Mutating a minibinder against ribose-5-phosphate isomerase B

The target is bacterial ribose-5-phosphate isomerase B.

Target sequence: MRVIAIGSDHGGYELKGVLLEYLKGKKTKVIDCGTFSSDTVDYPDIAKLVGSKVVSGEAEFGILICGTGIGICMSANKIRGIRAAVLYNDYAARMAKEHNDANIICFGGRTTEPDAAKQMIEVFMKSKFKGGRHQTRVDKIMSIEE

Starting binder, which serves as the first reference: QLYDTLEEYYERLYESLGAIYNLKKELETYPGSSAEFTKSQLRAIIADEELDFKELYASFEAFVKKNLQ

Backbone model:
Amino acid sequence: MRVIAIGSDHGGYELKGVLLEYLKGKKTKVIDCGTFSSDTVDYPDIAKLVGSKVVSGEAEFGILICGTGIGICMSANKIRGIRAAVLYNDYAARMAKEHNDANIICFGGRTTEPDAAKQMIEVFMKSKFKGGRHQTRVDKIMSIEE
Amino acid sequence: QLYDTLEEYYERLYESLGAIYNLKKELETYPGSSAEFTKSQLRAIIADEELDFKELYASFEAFVKKNLQ
């Protein structure tokens, strides 16, 4: 059973709801970190909640959604140990895992069709990190946090 | 080593070769009805997949030498 943490601000709230239903149909355990209404919230606060679940190992990976996915992704990447990527097509979803070993994926709630987001999550979950030269590059990414 | 068992290596090798084969078929039949990439992009993706395979195969050879002698 895979454990996934998910969160959004108000701009991602509707898409988060669709993805929660999709993921429960996939026999995954989903930790919903909010937001829980369409009321305005600050996406960095949501990123911290999801990021903490990923860093602790409670969640295998996280999903973060804001209006465009960009700001919440930037916020997540400030968290030590996080490699967050905005996904915008299936190729990006595959590479985010295969080459970058991303542990948080991000979507824009206003820029991403729900069926496309579901497909990108499926692609990401089926993909495997390839190691080799990619491990060396991931290690360099992580060393930047100094 | 990338993987811990022979079965994992066989699965990854099979998937890698399949991906390369499908991409080369896509290039051969370009633009096809479902073209996602340009010819130039397809060639670059294939080259990257072939490099990934080369690294995987080298890891497999090391695994065999270390664990199956």
């Amino acid at each position: 059973m895979r454990v996934i943490a998910i969160g959004s601000d108000h701009g991602g709230y509707e898409l988060k709801g669709v993805l929660l239903e999709y993921l429960k149909g996939k026999k995954t355990k989903v930790i919903d970190c909010g937001t829980f209404s369409s009321d305005t919230v600050d996406y960095p606060d949501i990123a911290k909640l999801v990021g903490s679940k990923v860093v602790s190992g409670e969640a295998e990976f996280g999903i973060l959604i804001c209006g465009t996915g960009i700001g919440i992704c930037m916020s997540a990447n400030k968290i030590r140990g996080i490699r967050a990527a905005v996904l915008y097509n299936d190729y990006a979803a595959r590479m985010a895992k295969e080459h970058n070993d991303a542990n948080i994926i991000c979507f824009g709630g206003r820029t991403t069709e729900p069926d496309a987001a579901k497909q990108m999550i499926e692609v990401f979950m089926k993909s495997k990190f390839k190691g080799g030269r990619h491990q060396t590059r991931v290690d360099k990414i992580m060393s930047i946090e100094e | 080593q990338l993987y811990d068992t022979l079965e994992e290596y066989y699965e990854r090798l099979y998937e890698s070769l399949g991906a390369i084969y499908n991409l080369k078929k896509e290039l051969e039949t370009y633009p096809g009805s479902s073209a996602e990439f340009t010819k130039s992009q397809l060639r670059a993706i294939i080259a990257d997949e072939e490099l990934d395979f080369k690294e995987l195969y080298a890891s497999f050879e090391a695994f065999v030498k270390k664990n199956l002698q």

All structures and outcomes here are computed predictions, untested by experiment.

1. Problem: What happens when the binder takes E36L+E49Q, in a loop and in helix 2? Solution: A predicted loss, so the reference stays. In the starting binder, E36 only grazes target Y91, while E49 forms salt bridges with target R94 and K130, close to the like charge of target E98. With both acids neutralized, the binder cannot be placed reliably, and neither mutation can be singled out as the cause.

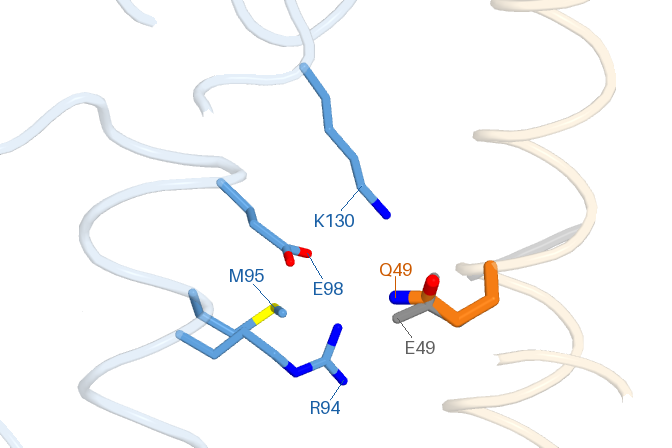
E49Q laid onto the reference pose near target R94, E98 and K130, with the old side chain gray, the new one orange and target residues blue. Only one of the repeated predictions is pictured each time, with dashes for its possible hydrogen bonds; some don't hold up in repeat predictions, and the text doesn't count them.

2. Problem: How does E15R+S16T+A19F+E49Q fare, with three of its mutations in helix 1? Solution: It brings a predicted gain and becomes the reference. Three binder positions that lacked steady contacts now reach the target. R15 lies against target K126 and hydrogen-bonds to its backbone, while its own backbone bonds to target R94 despite their like charges. F19 rests on target Y91 and R94. T16 and Q49 both hydrogen-bond to target K130, with Q49 giving up the old salt bridges. Engaging more of helix 1 probably helps, though the credit cannot be divided.

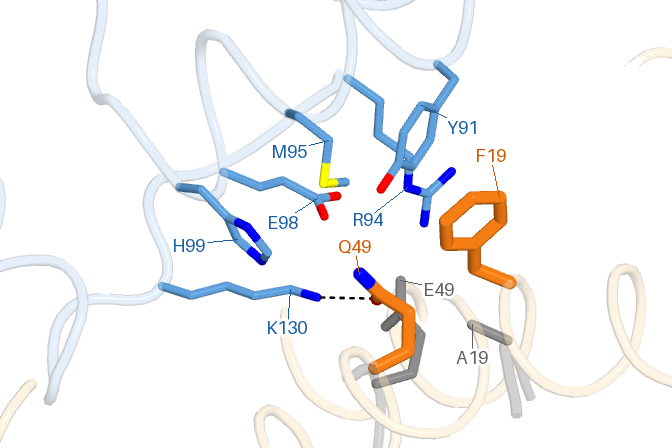
E49Q and A19F among target Y91, R94, E98 and K130.

3. Problem: What comes of E11Q+F19Y+L51E+D52S, spread over both helices? Solution: The predicted loss is large. In the reference, E11 touches target K128, F19 covers target Y91 and R94, and L51 leans on target R133. Binder D52 hydrogen-bonds to target H99 and H134 and forms salt bridges with target K130 and R133. The mutant has no dependable placement. A short, neutral serine is unlikely to sustain that network, although the other mutations may also cost something.

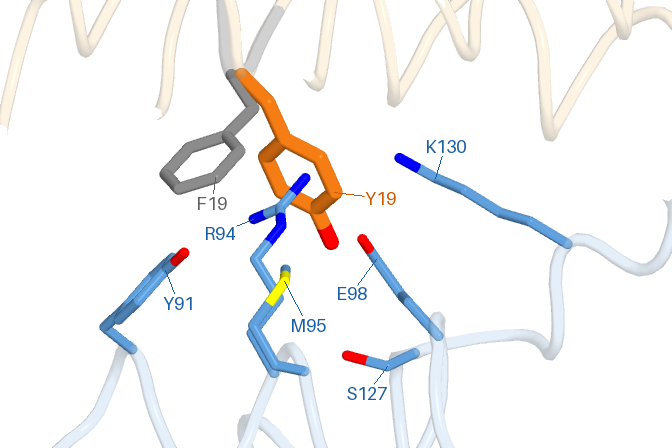
F19Y laid onto the reference pose beside target Y91 and R94.

4. Problem: What does R15Y+E36D do, in helix 1 and a loop? Solution: It produces a large predicted loss. Tyrosine replaces the flexible arginine that reaches the backbone of target K126, and aspartate shortens binder E36, which in this reference hydrogen-bonds to target N89. Where the mutant sits is uncertain. A rigid ring may be a poor substitute for arginine's reach and hydrogen-bond donors, but that mutation is not tested alone.

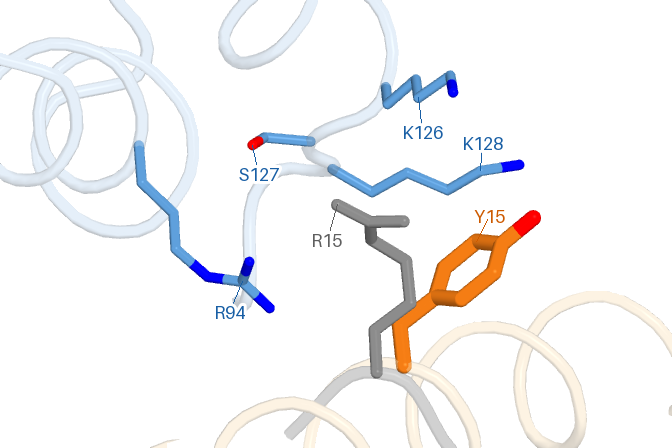
R15Y with target R94, K126, S127 and K128.

5. Problem: How does helix 1 respond to R12Q+R15T+T16S+F19N? Solution: A large loss is predicted. Binder R12 and R15 had bonded to the backbone of target F129 and K126, respectively, T16 had bonded to target K130, and F19 had covered target Y91 and R94. Every replacement is smaller, and no clear pose emerges. The helix plausibly loses too much reach and packing surface at once.

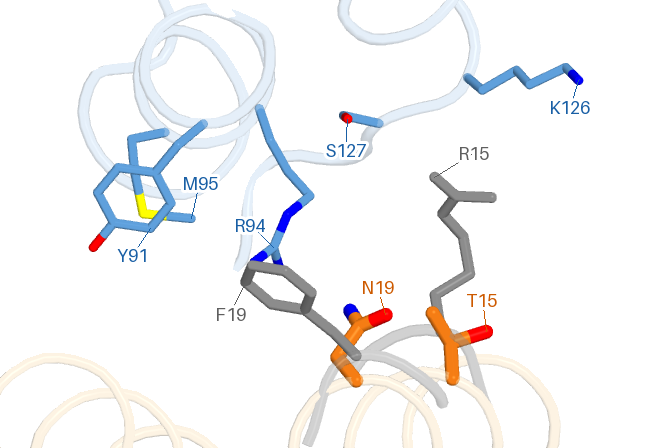
R15T and F19N near target Y91, R94 and K126.

6. Problem: What follows from E36D+F37H+I45M+D52S, in a loop and helix 2? Solution: This design shows a large predicted loss. Binder F37 and I45, both resting on target Y91, become more polar and more flexible, respectively. The acid that bonds to target N89 is shortened, and the one held by target H99, K130, R133 and H134 is removed. No trustworthy arrangement results. D52S is shared with design 3, making it a suspect without isolating it.

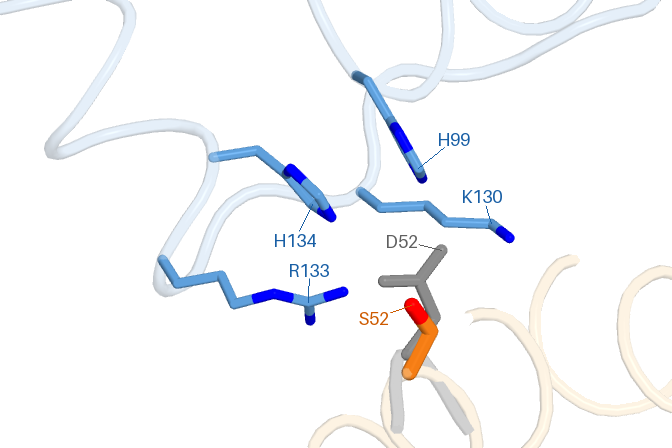
D52S overlaid on the reference pose among target H99, K130, R133 and H134.

7. Problem: What is the effect of E36L+L56I, again in a loop and helix 2? Solution: The result is a large predicted loss. Leucine cannot make the hydrogen bond from binder E36 to target N89, and binder L56 has no steady target contact in this reference. Isoleucine branches close to the backbone and generally suits helices less well than leucine. With the mutant's position unresolved, however, the contacts do not explain a loss of this size.

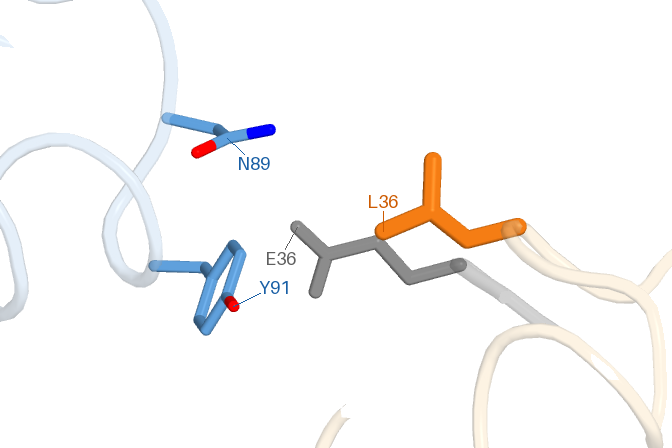
E36L laid onto the reference pose next to target N89 and Y91.

8. Problem: How does Y3F+R15S+F19I+Q49M, spanning the opening loop and both helices, compare? Solution: It trails the reference, with a large predicted loss. The binder gives up side-chain groups that hydrogen-bond to the target: Y3 to the F129 backbone, R15 to the K126 backbone and Q49 to K130. It also loses the flat ring against target Y91 and R94. The mutant finds no convincing pose, perhaps because these costs add up.

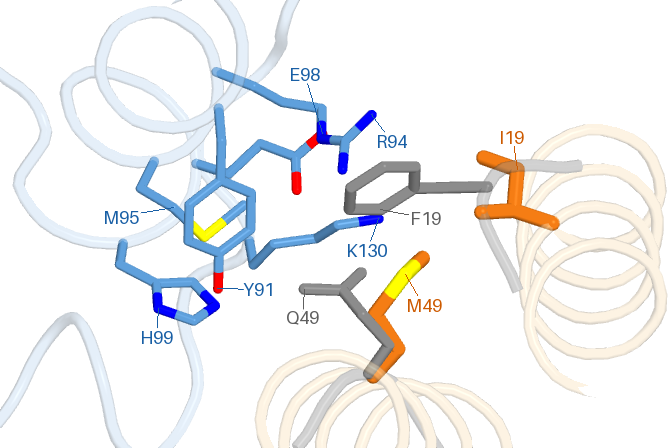
Q49M and F19I with target Y91, R94, E98 and K130.

9. Problem: What happens with R12W+E36T, in helix 1 and a loop? Solution: A gain is predicted, and both mutations enter the reference. Binder R12 had touched target K128 and bonded to the backbone of target F129, whereas W12 spreads across target E98, K126, S127, K128 and K130. Binder L2 and Y3 add packing on the same target loop, though R15 loses its backbone bond to target R94. T36 makes no steady contact, so the bond to target N89 is dispensable here. An uncharged ring may suit this lysine-rich patch better than another positive charge.

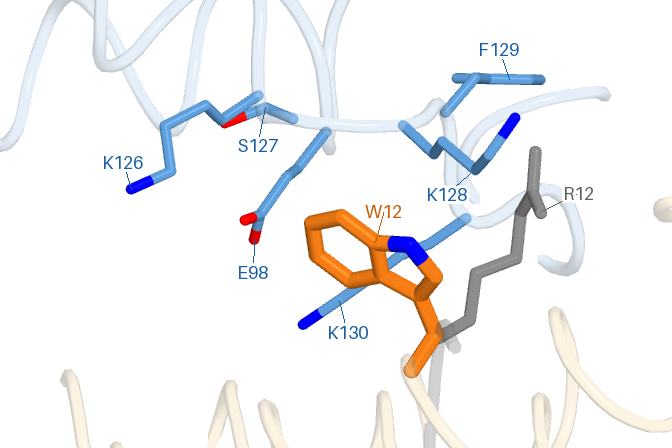
R12W beside target E98, K126, K128 and K130.

10. Problem: Where does F19I+E55D, one mutation in each helix, leave the binder? Solution: At a large predicted loss. Binder F19 lies on target Y91 and R94. Binder E55 touches target G132 and holds target R133 through packing, a salt bridge and a bond to its backbone. The mutant cannot be positioned with confidence. Both mutations keep the general character of the side chain, hydrophobic or acidic, which suggests that shape or length matters at one or both sites.

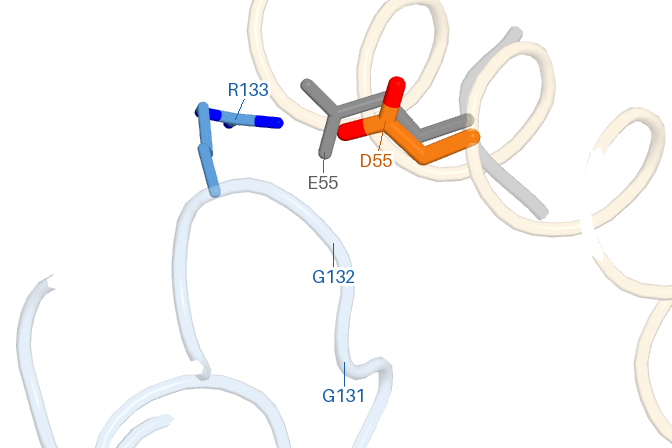
E55D next to target G131, G132 and R133.

11. Problem: What does Y10E+W12L, both in helix 1, bring? Solution: A predicted gain, making this design the reference. Binder position 10 has no steady target contact before or after. L12 keeps only the packing on target K130 out of tryptophan's broad footprint. Binder R15 recovers its backbone bond to target R94, and binder L2 trades target F129 for G131, while some packing on target K128 and G132 disappears. Leucine may let the helix settle better, but Y10E could contribute too. A wider footprint is not automatically better.

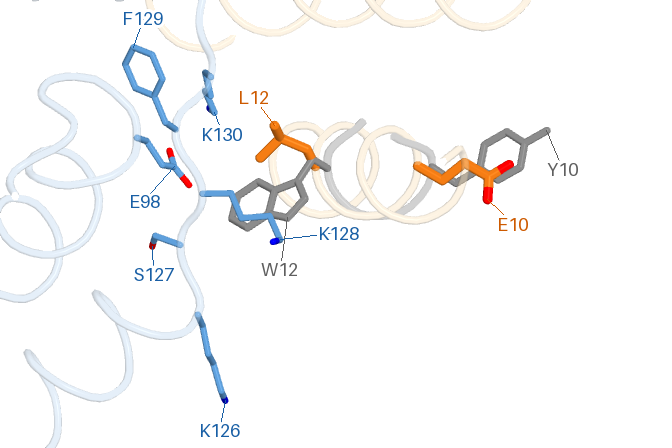
W12L and Y10E with target E98, K126, K128 and K130.

12. Problem: How does L2Y+L12D, in the opening loop and helix 1, turn out? Solution: The prediction is a large loss. Y2 keeps leucine's packing on target K130 and G131 and adds hydrogen bonds to the backbone of target K130 and G132. D12 swaps packing on target K130 for a salt bridge. Meanwhile, binder Y3 and Q49 lose their bonds to target F129 and K130, and binder D52 stops packing against target H99. The new polar contacts may not repay the cost of shedding water and disturbing existing ones.

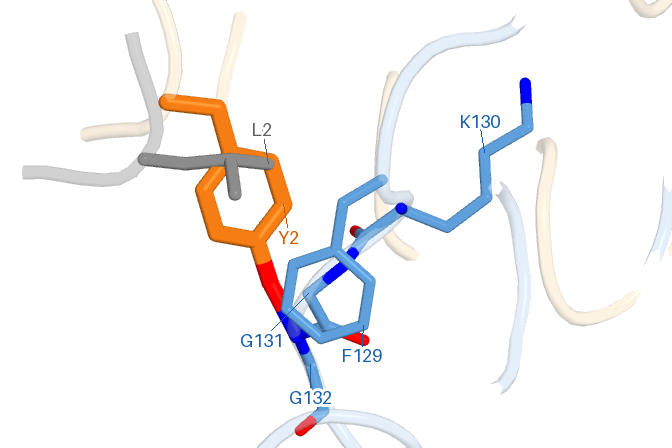
L2Y alongside target F129, K130, G131 and G132.

13. Problem: What results from T16E+L56Q, one in each helix? Solution: A large predicted loss follows. E16 replaces threonine's hydrogen bond to target K130 with salt bridges to target R94 and K130, but sits near the like charge of target E98. Q56 touches target K130, as L56 does in this reference. Binder L2 loses target G131, and binder Y3 and R15 lose bonds to target F129 and R94. Charge repulsion, or more polar surroundings for the lysine's carbon chain, could outweigh the new bridges.

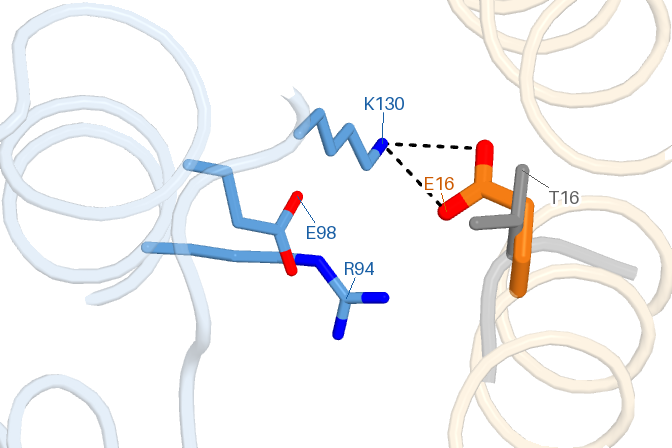
T16E among target R94, E98 and K130.

14. Problem: What does S59A+L68F do in helix 2? Solution: The prediction is essentially unchanged, and the reference is kept. Neither binder position contacts the target steadily before or after, which probably explains why greater hydrophobicity here makes little difference.

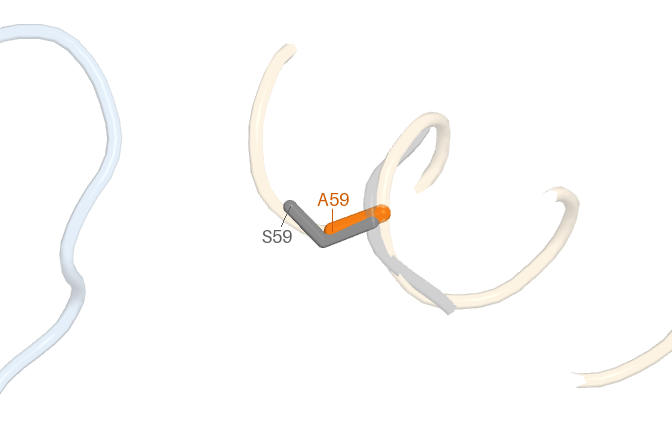
S59A, with no target residue close enough to be drawn.

15. Problem: How does the binder take I45F+D52Y, also in helix 2? Solution: It suffers a large predicted loss. Phenylalanine enlarges the side chain resting on target Y91. Tyrosine puts a bulky, neutral ring where a small acid had linked target H99, K130, R133 and H134, and no reliable complex forms in the prediction. Together with the D52S designs, this suggests a need for the aspartate, although it is never mutated alone.

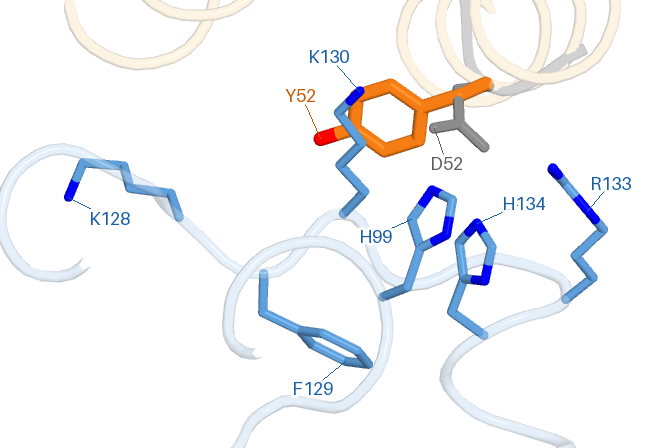
D52Y overlaid on the reference pose near target H99, K130, R133 and H134.

16. Problem: What is the outcome of L2K+L12H+E55D+L56Y, across the opening loop and both helices? Solution: Here the predicted loss is large. Binder L2, L12 and L56 all lie against target K130, and they become charged, polar and bulkier, respectively. E55D shortens the acid that reaches target R133. The mutant's placement is uncertain, but disruption of the leucines around that lysine is a plausible contributor.

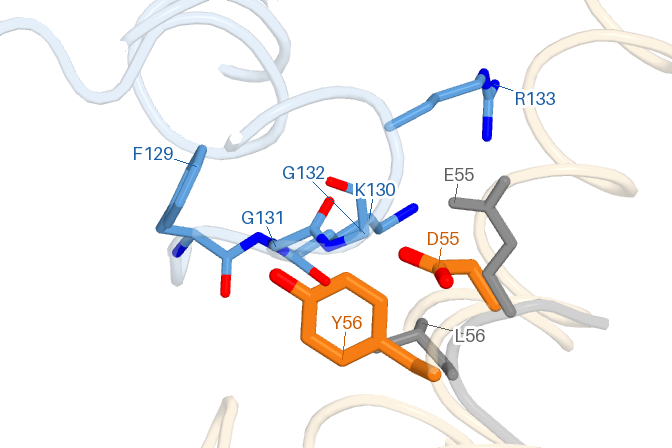
E55D and L56Y laid onto the reference pose by target K130, G132 and R133.

17. Problem: What comes of L17A+F60Y, one in each helix? Solution: Neither a gain nor a loss is predicted, so the reference stands. Old and new side chains alike lack steady target contacts, which may be why trimming one and adding a hydroxyl to the other is tolerated.

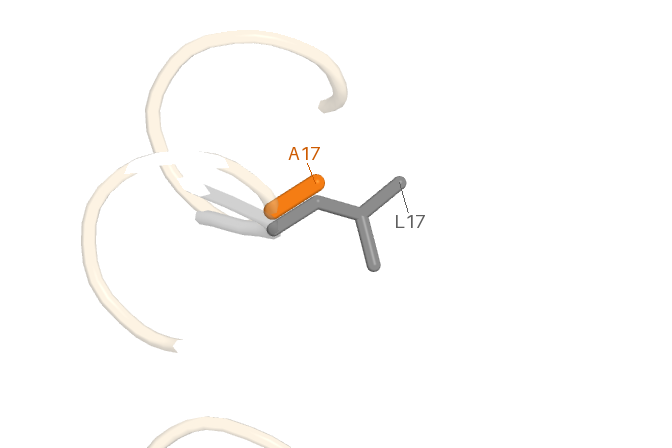
L17A, with no target residue near enough to show.

The best overall is design 11, a large predicted gain over the start with a confidently modelled interface. It carries Y10E+R12L+E15R+S16T+A19F+E36T+E49Q.

Final binder: QLYDTLEEYEELLYRTLGFIYNLKKELETYPGSSATFTKSQLRAIIADQELDFKELYASFEAFVKKNLQ

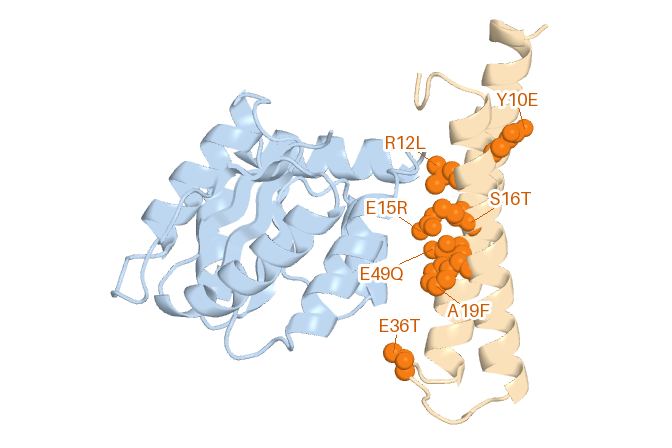
The whole final complex, with the target pale blue, the binder pale orange and side chains that differ from the start as orange spheres.

What does this target want from a binder? Mutations always come in groups here, so preferences at single positions are inferences. The predictions favor surrounding target K130 with binder leucines at 2, 12 and 56, neutral hydrogen-bond partners T16 and Q49, and the small acid D52, which also ties together target H99, R133 and H134. Target R133 is further held by the binder acids D48 and E55 and by nonpolar L51. Around target Y91, they favor the binder's hydrophobic F19, F37 and I45. Binder Y3 supplies a hydrogen bond to the backbone of target F129, and the long R15 reaches target K126.

The predictions disfavor designs that replace binder D52, R15 or F19, shorten E55, or add acids at 12 or 16, even when those acids form new salt bridges. The mutations tried at binder positions 17, 59, 60 and 68, which lack steady target contacts, make little predicted difference.